User: What surface does this nanobody cover on its target, a probable nicotinate-nucleotide adenylyltransferase from Gammaproteobacteria?

Target: MFAHRSNTTSQLTSATGILGGTFDPIHFGHLRTALDIRQGLGLHEIRILPCHIPGHRASPIEKTEHRLEMIRLAIDDEPGLLLDPRECEKDQTSYTVHTLLEMREELGPDHSICLIMGMDSFCTLPHWHRWQEILTLCNIIVAHRPGSHFGTQVPLSSLLSRCRISHPSMLLEQPAGGIWMQHATNIAISSTQIRQLISQRKSARYLLPDAVWNYIQANQLYQFNSLK

Starting nanobody: QVQLVESGGGLVQAGDSLRLSCAASGLNYNFYIMGWFRQAPGREREFVASISWKGSPIYGTDSVKGRFAISRDNAKNTMYLQMNSLKPEDTAVYYCAANDRPLYPDEFDYWGQGTQVTVSS

The two are predicted to dock like this:
């Protein structure tokens, strides 16, 4: 019989999820994913991290200030969801690896950073700038549809065999290096769908929060310009 | 306004070849990763192939590797999927998608309407 056990302290690691994207506009698909992951996995916060849209786009995509305000309106009453505008505050395009380096410096070496992405984006991970460094900086949470067979449809099978974790509690116990495959509610909502409805003068109500819908209407966002 | 328009789908017999095209407009093609996805009835959408703005391809499963070839013509803002040795299992709606260089872990930003490929035995 061992004579004693010294201090057995589980370190309660602060854990921050990151949900990146254009959010043009933010909608319930984004919001449900963020909330379900935070609550289901016990993360301390989820940061909604909108990308900078470079000036080289000749797109009707709305100004960064509008996208930021729509996010603020969407998360205003949800204390675990935060806006992180850092990429939008720069005058050049940010790569995810650079954003993660900044967040690692800000949050420290022991803080769990969880990069949240869908299966479609995960499949393209080897295209990402300096993609092999990403798991040295964060854990990855892959949100996927119930009933999918991800193992046969993912080009990263060797990475998964090395890095996939078997229990979601490991996301709270390590700062980086794990991949968790998370079953998420499939909500068939996209920003493209919303923009198309509005350009056709149709309502996007109930695809995004009322505050965001009212903002879109008040600022006449995403409307087809018919002036000639 | 960004638009992705697929073409080249159709009904073919097993063993045939088919070439899909995706014409992109309203975006700076040199900054986008382009991809092909497919969805058969009752199944989840499946990653088929993607190609970086520099022309580097990624293929999904081994069943696609070696039979399909993705390419892009940046001057024409068009991506292609050459599908050889088609099998009935390749029957699906094929979707073109685009994402602004993989700076963001979100879903692909833009999707086409899809083109049907049907492979009869």
């Amino acid at each position: 019989m061992f004579a004693h056990r010294s201090n057995t302290t589980s370190q309660l690691t602060s854990a921050t999820g990151i949900l990146g994207g254009t959010f043009d506009p933010i909608h319930f698909g984004h919001l449900r994913t963020a909330l379900d992951i935070r609550q289901g996995l016990g993360l301390h916060e989820i940061r909604i991290l909108p990308c900078h849209i470079p000036g080289h786009r000749a797109s009707p995509i709305e100004k960064t200030e509008h996208r930021l305000e729509m996010i603020r309106l969407a998360i205003d009453d949800e204390p675990g969801l935060l806006l992180d505008p850092r990429e939008c505050e720069k005058d050049q395009t940010s790569y995810t690896v650079h954003t993660l380096l900044e967040m690692r410096e800000e949050l420290g070496p022991d803080h769990s950073i969880c990069l949240i992405m869908g299966m479609d984006s995960f499949c393209t991970l080897p295209h990402w700038h300096r993609w092999q460094e990403i798991l040295t900086l964060c854990n990855i949470i892959v949100a996927h549809r119930p009933g999918s067979h991800f193992g046969t449809q993912v080009p990263l099978s060797s990475l998964l065999s090395r890095c996939r974790i078997s229990h979601p509690s490991m996301l709270l116990e390590q700062p980086a290096g794990g991949i968790w495959m998370q079953h998420a509610t499939n909500i068939a909502i996209s920003s493209t769908q919303i923009r198309q409805l509005i350009s056709q003068r149709k309502s996007a109500r109930y695809l995004l929060p009322d505050a965001v819908w009212n903002y879109i209407q008040a600022n006449q966002l995403y409307q087809f310009n018919s002036l000639k | 306004q960004v638009q992705l328009v697929e073409s080249g789908g159709g009904l073919v017999q097993a063993g045939d070849s088919l070439r899909l095209s995706c014409a992109a407009s309203g975006l700076n093609y040199n900054f986008y990763i382009m991809g092909w996805f497919r969805q058969a009835p009752g199944r989840e959408r499946e990653f088929v192939a993607s190609i970086s703005w520099k022309g580097s391809p990624i293929y999904g499963t081994d069943s696609v590797k070696g039979r399909f070839a993705i390419s892009r013509d940046n001057a024409k803002n068009t991506m292609y999927l050459q599908m050889n040795s088609l099998k009935p299992e390749d029957t699906a709606v094929y979707y073109c998608a685009a994402n602004d260089r993989p700076l963001y872990p979100d879903e692909f930003d833009y999707w086409g309407q899809g083109t049907q490929v049907t492979v009869s035995s």

Advisor: It covers the target's helical stretch from D120 to H127 and loops carrying R57 and Y95, largely through CDR3. All structures and binding effects here are computed, not measured, and may be mistaken. Numbering is sequential along each chain, not an antibody scheme.

User: Each step alters the reference, the best design so far. Is D109→E in CDR3 expected to gain or lose affinity?

Advisor: It is expected to gain, and it becomes the reference. The backbone hydrogen bond to target T192 stays, while glutamate adds salt bridges to target R57 and R195, presumably through its longer reach.

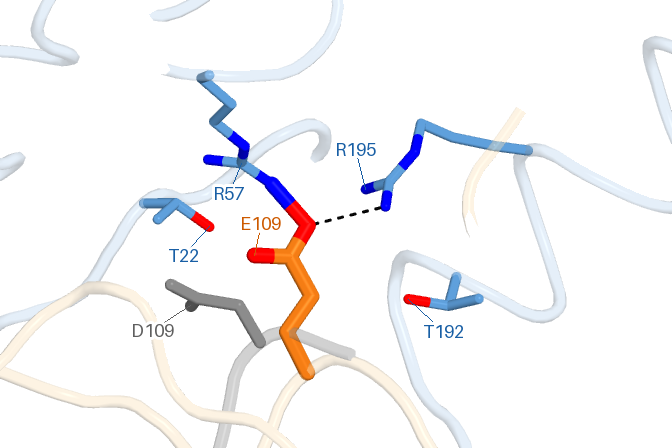
D109→E near target R57, T192 and R195, with the old side chain gray, the new orange and target residues blue. Each close-up shows one of several predicted models, with close polar atoms joined by dashes; the text goes by what most predictions agree on, which may be fewer bonds.

User: Does I58→V in CDR2 make a weaker or stronger partner?

Advisor: Apparently neither, by prediction, so I58 stays. The shorter valine loses target T124 but still rests against P126 and H127, which seems sufficient.

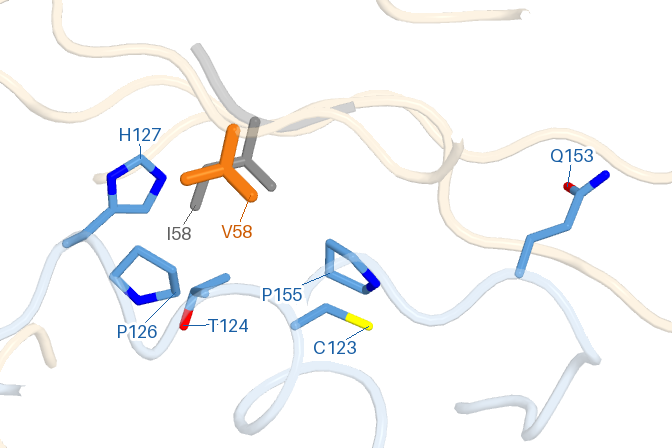
I58→V beside target T124, P126 and H127.

User: Does R101→N in CDR3 favour or disfavour binding?

Advisor: It is predicted to disfavour binding heavily, and no reliable pose emerges. Arginine only grazes target C51 and H52, so its contacts do not explain this.

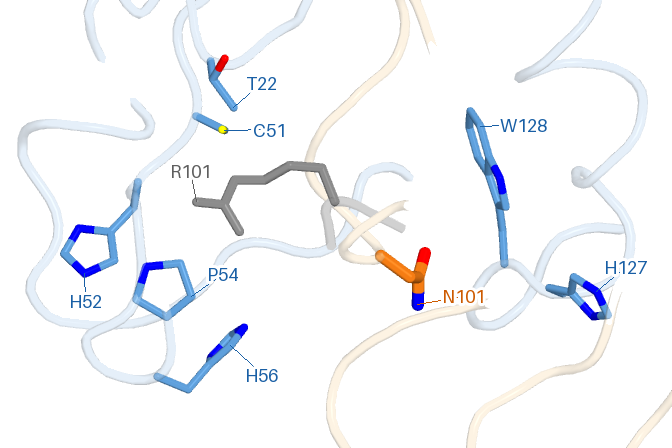
R101→N laid onto the earlier pose, near target C51 and H52.

User: Does S50→G in CDR2 enhance predicted affinity over the reference?

Advisor: No, predicted affinity is greatly diminished, and the binder cannot be placed confidently. Glycine lacks the hydroxyl that hydrogen-bonds to target H127, suggesting that this bond matters.

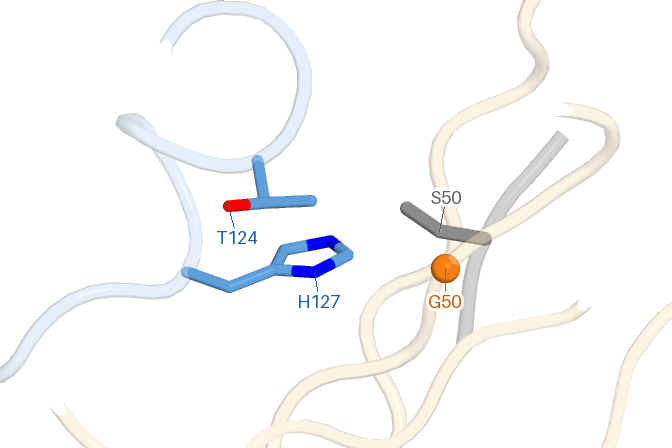
S50→G beside target T124 and H127.

User: Should S56→G in CDR2 count as gaining binding?

Advisor: No, it loses binding in the prediction. Serine only brushes target H127, while glycine forms a backbone hydrogen bond to it. The pose shifts, though, which may outweigh that bond.

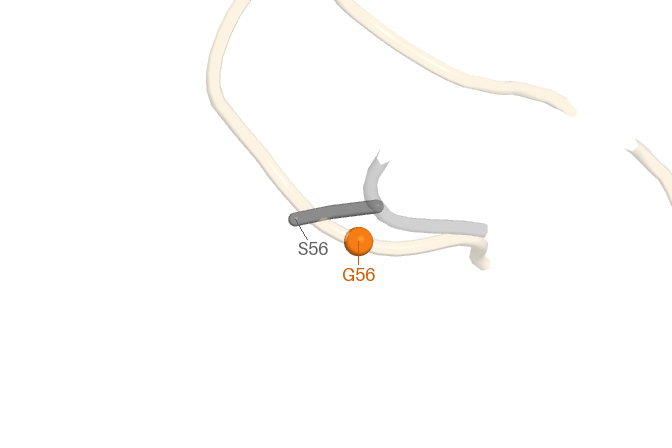
S56→G, with no target residue close enough to draw.

User: How is affinity expected to move with F31→G/S50→Y/Y104→M, spanning all three CDRs?

Advisor: It is predicted to fall sharply, with no dependable pose. In the reference, F31 lies against target H56, S50 bonds to H127, and Y104 covers G20 and G21. All change together, so none can be singled out.

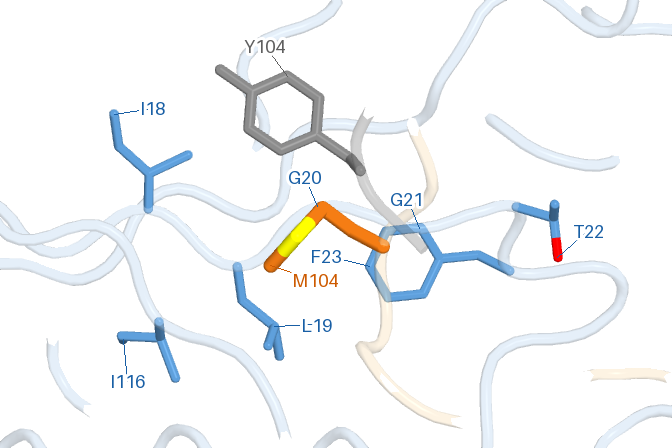
Y104→M laid onto the earlier pose, near target G20 and G21.

User: Is the CDR3 variant P102→V a weaker or stronger partner?

Advisor: Stronger, the prediction suggests, and it becomes the reference. Proline hardly reaches target T96 and W128, whereas valine sits against T93 and Y95, and binder L103 now meets target P54. Better nonpolar fit may offset a lost salt bridge between binder D100 and target R57.

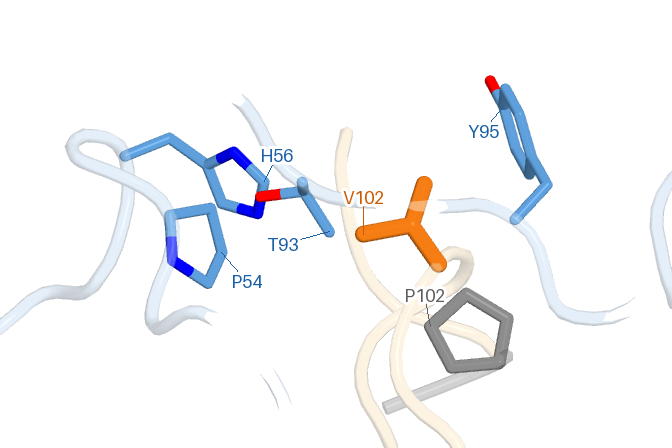
P102→V among target P54, T93 and Y95.

User: How does N28→T in CDR1 bear on binding?

Advisor: It is predicted to disfavour binding. Asparagine skims target H56, and threonine makes no lasting contact. The pose shifts and binder F31 and D100 both lose H56, so the cost may be indirect.

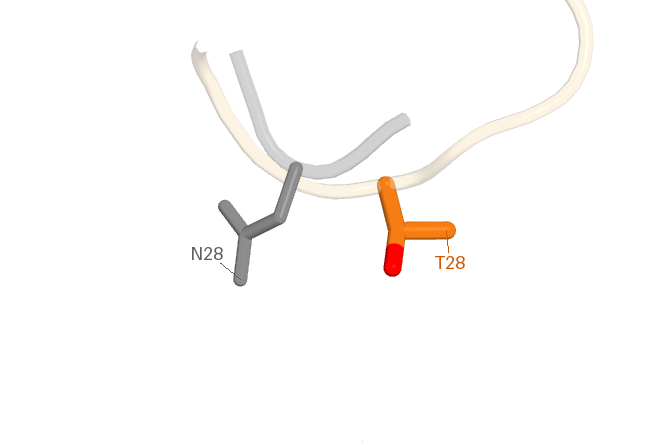
N28→T with the old binder laid onto the new pose, and no target residue close enough to draw.

User: Does D100→F in CDR3 improve on the reference's modelled affinity?

Advisor: No, computed affinity is much diminished. Phenylalanine trades a hydrogen bond to target H56 for contact with I53 and T93. The binder shifts and its E109 loses the salt bridge to target R57, apparently a poor exchange.

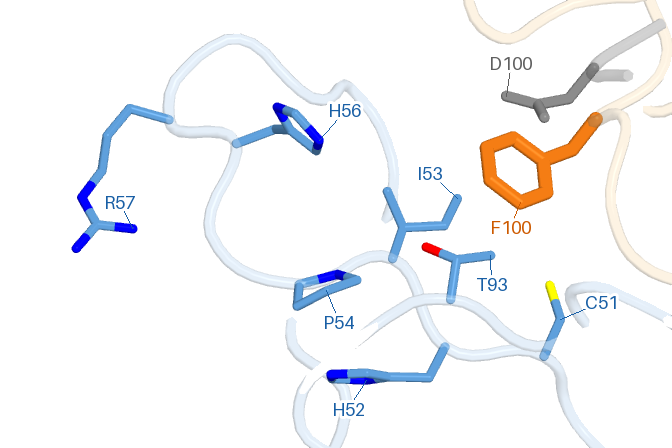
D100→F near target I53, H56 and T93.

User: Is I33→E/S50→Y/I58→F, in CDR1 and CDR2, a gain-of-binding variant?

Advisor: No, a large loss is predicted, without a credible pose. All three original residues touch target H127. Added charge and bulk may disrupt that cluster, though their separate effects are unknown.

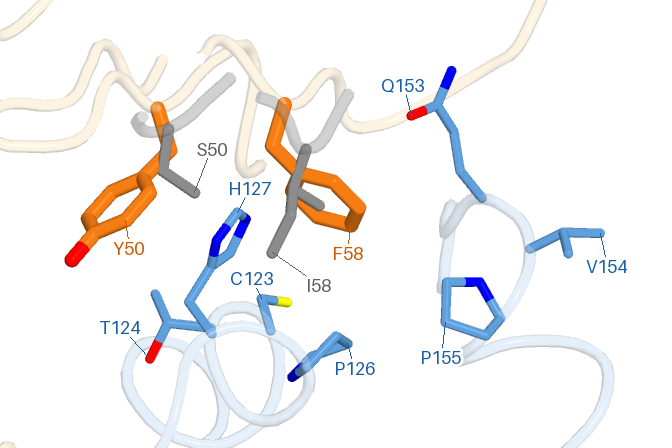
S50→Y and I58→F around target T124, P126, H127 and P155.

User: Is D100→N/Y104→D/Y110→S in CDR3 predicted to gain or lose affinity?

Advisor: It is expected to lose affinity. N100 drops the hydrogen bond to target H56, D104 merely grazes S121 where tyrosine met G20, L115 and W128, and S110 loses a faint touch on R57. The pose also moves, and no single cause is isolated.

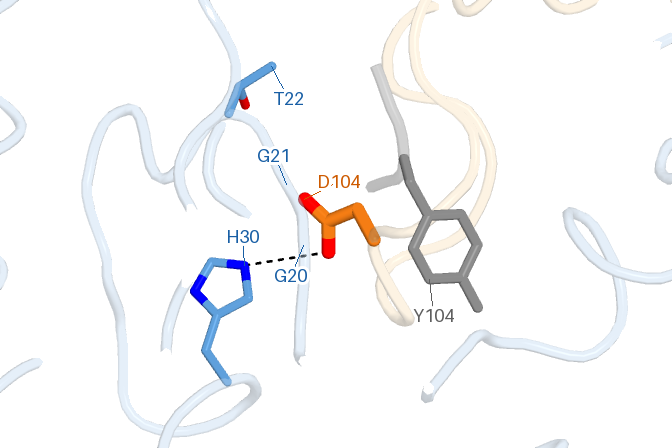
Y104→D with the old binder laid onto the new pose, near target G20 and G21.

User: Is S56→D/P105→A/E107→D, in CDR2 and CDR3, weaker or stronger?

Advisor: Stronger, as modelled, and all three enter the reference. Position 56 still only brushes target H127. A105 gives up proline's backbone bond to target S121 and settles against G20, while binder D106 picks up hydrogen bonds to S121 and the T22 backbone. This rearrangement may outweigh D107 lying near the like-charged target D120, but no substitution earns individual credit.

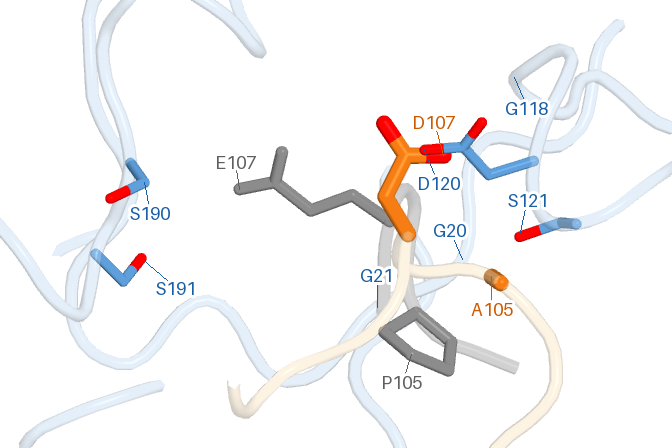
P105→A and E107→D near target G20, D120 and S121.

User: Does L103→D in CDR3 help or hinder binding?

Advisor: It is predicted to hinder it. Leucine nestles against target C51 and P54, whereas aspartate leaves them and scarcely touches W128. That nonpolar patch probably suits a charge poorly.

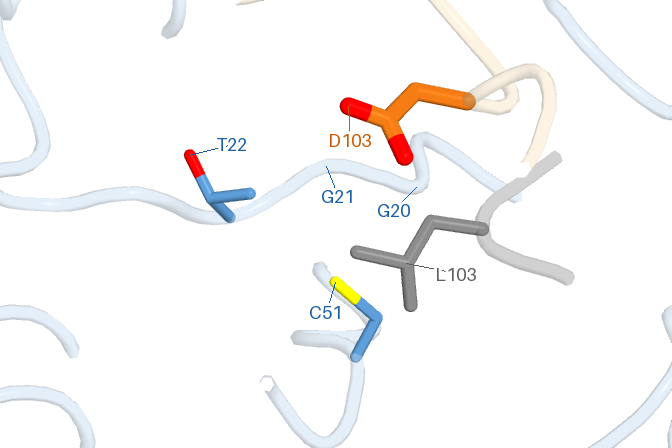
L103→D with the old binder laid onto the new pose, near target G20 and C51.

User: Does D100→F enhance computed affinity on the present reference?

Advisor: No, predicted affinity is diminished. Phenylalanine again swaps target H56 for I53 and T93 and shifts the pose, while binder F31 loses H56 too. A small polar side chain seems to fit better here.

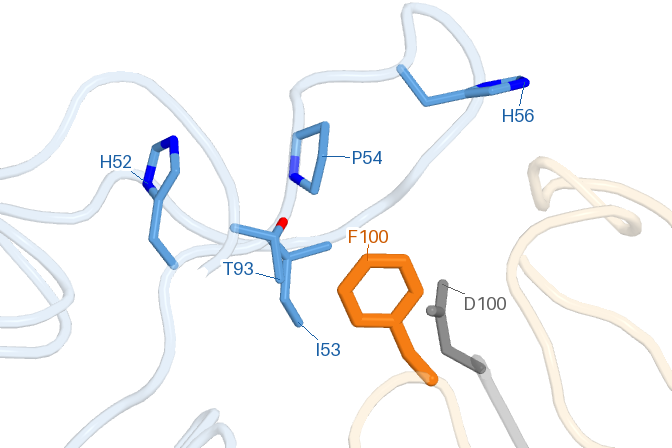
D100→F beside target I53, H56 and T93.

User: Should S52→T/L103→D/D106→G, in CDR2 and CDR3, count as a gain?

Advisor: No, modelled binding weakens. T52 keeps target H127, D103 leaves C51 and P54 for Y95 and T96, and G106 keeps the backbone bond to S121 but loses G21 and T22. L103→D is unfavourable alone and may account for some of this.

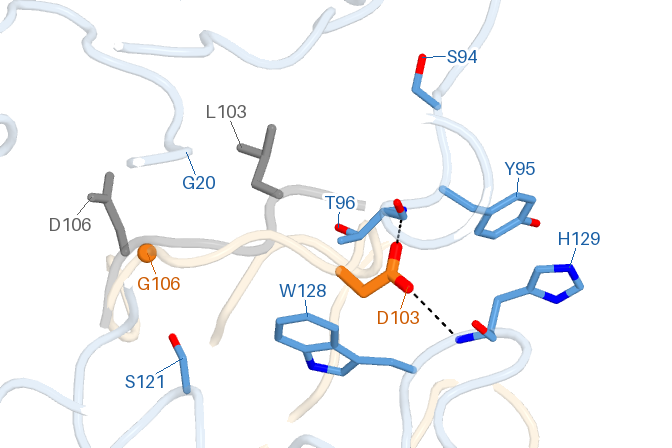
L103→D and D106→G with the old binder laid onto the new pose, near target Y95, T96 and S121.

User: Is I58→Y in CDR2 predicted to gain or lose affinity?

Advisor: It is predicted to lose affinity. Tyrosine reaches target L156 and hydrogen-bonds to the Q153 backbone, but abandons T124 and H127. Since valine keeps H127 and holds level, that contact may matter more than the new ones.

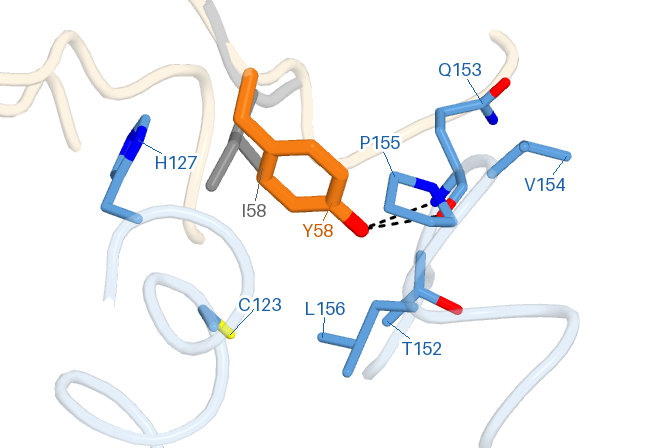
I58→Y near target H127, Q153 and L156.

User: Does P57→T in CDR2 give a weaker or stronger partner?

Advisor: Neither, it appears from the prediction, so the reference stands. Both residues sit at the fringe of target H127, leaving little contact to change.

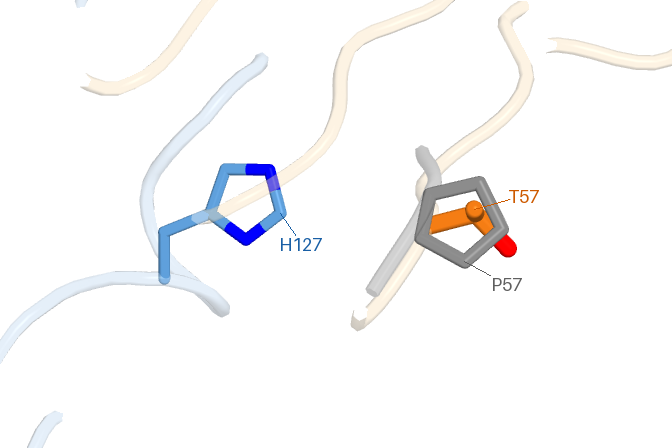
P57→T beside target H127.

User: Which design comes out best, and what does this target want?

Advisor: The best carries S56→D/P102→V/P105→A/E107→D/D109→E. It is predicted to bind far better than the start, with moderate confidence in its interface.

Final nanobody: QVQLVESGGGLVQAGDSLRLSCAASGLNYNFYIMGWFRQAPGREREFVASISWKGDPIYGTDSVKGRFAISRDNAKNTMYLQMNSLKPEDTAVYYCAANDRVLYADDFEYWGQGTQVTVSS

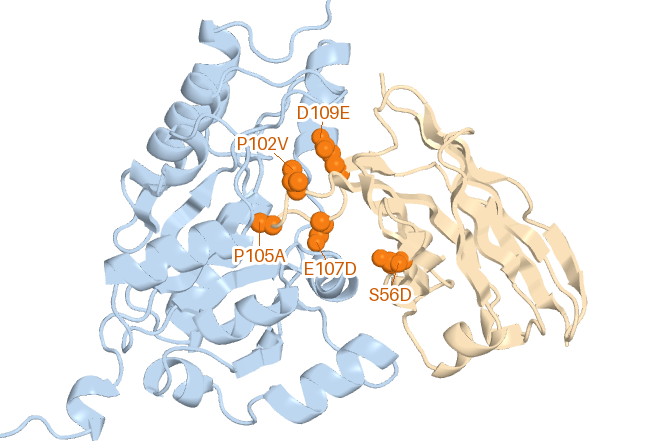
The final complex, with the target pale blue, the binder pale orange and side chains that differ from the start as orange spheres.

In CDR3, the predictions favour glutamate at 109 to reach target R57 and R195, aspartate at 100 to bond with H56, and nonpolar valine at 102 and leucine at 103 against T93, Y95, C51 and P54. They also favour keeping R101, for unclear reasons. D56, A105 and D107 are supported only as a set.

Around target H127, they favour serine at binder position 50 and a modest aliphatic residue at 58. They argue against aromatic bulk at 58 or 100, an acid at 103, glycine at 50 or 56, and threonine at 28, as well as new contacts that come at the cost of target H56 or H127.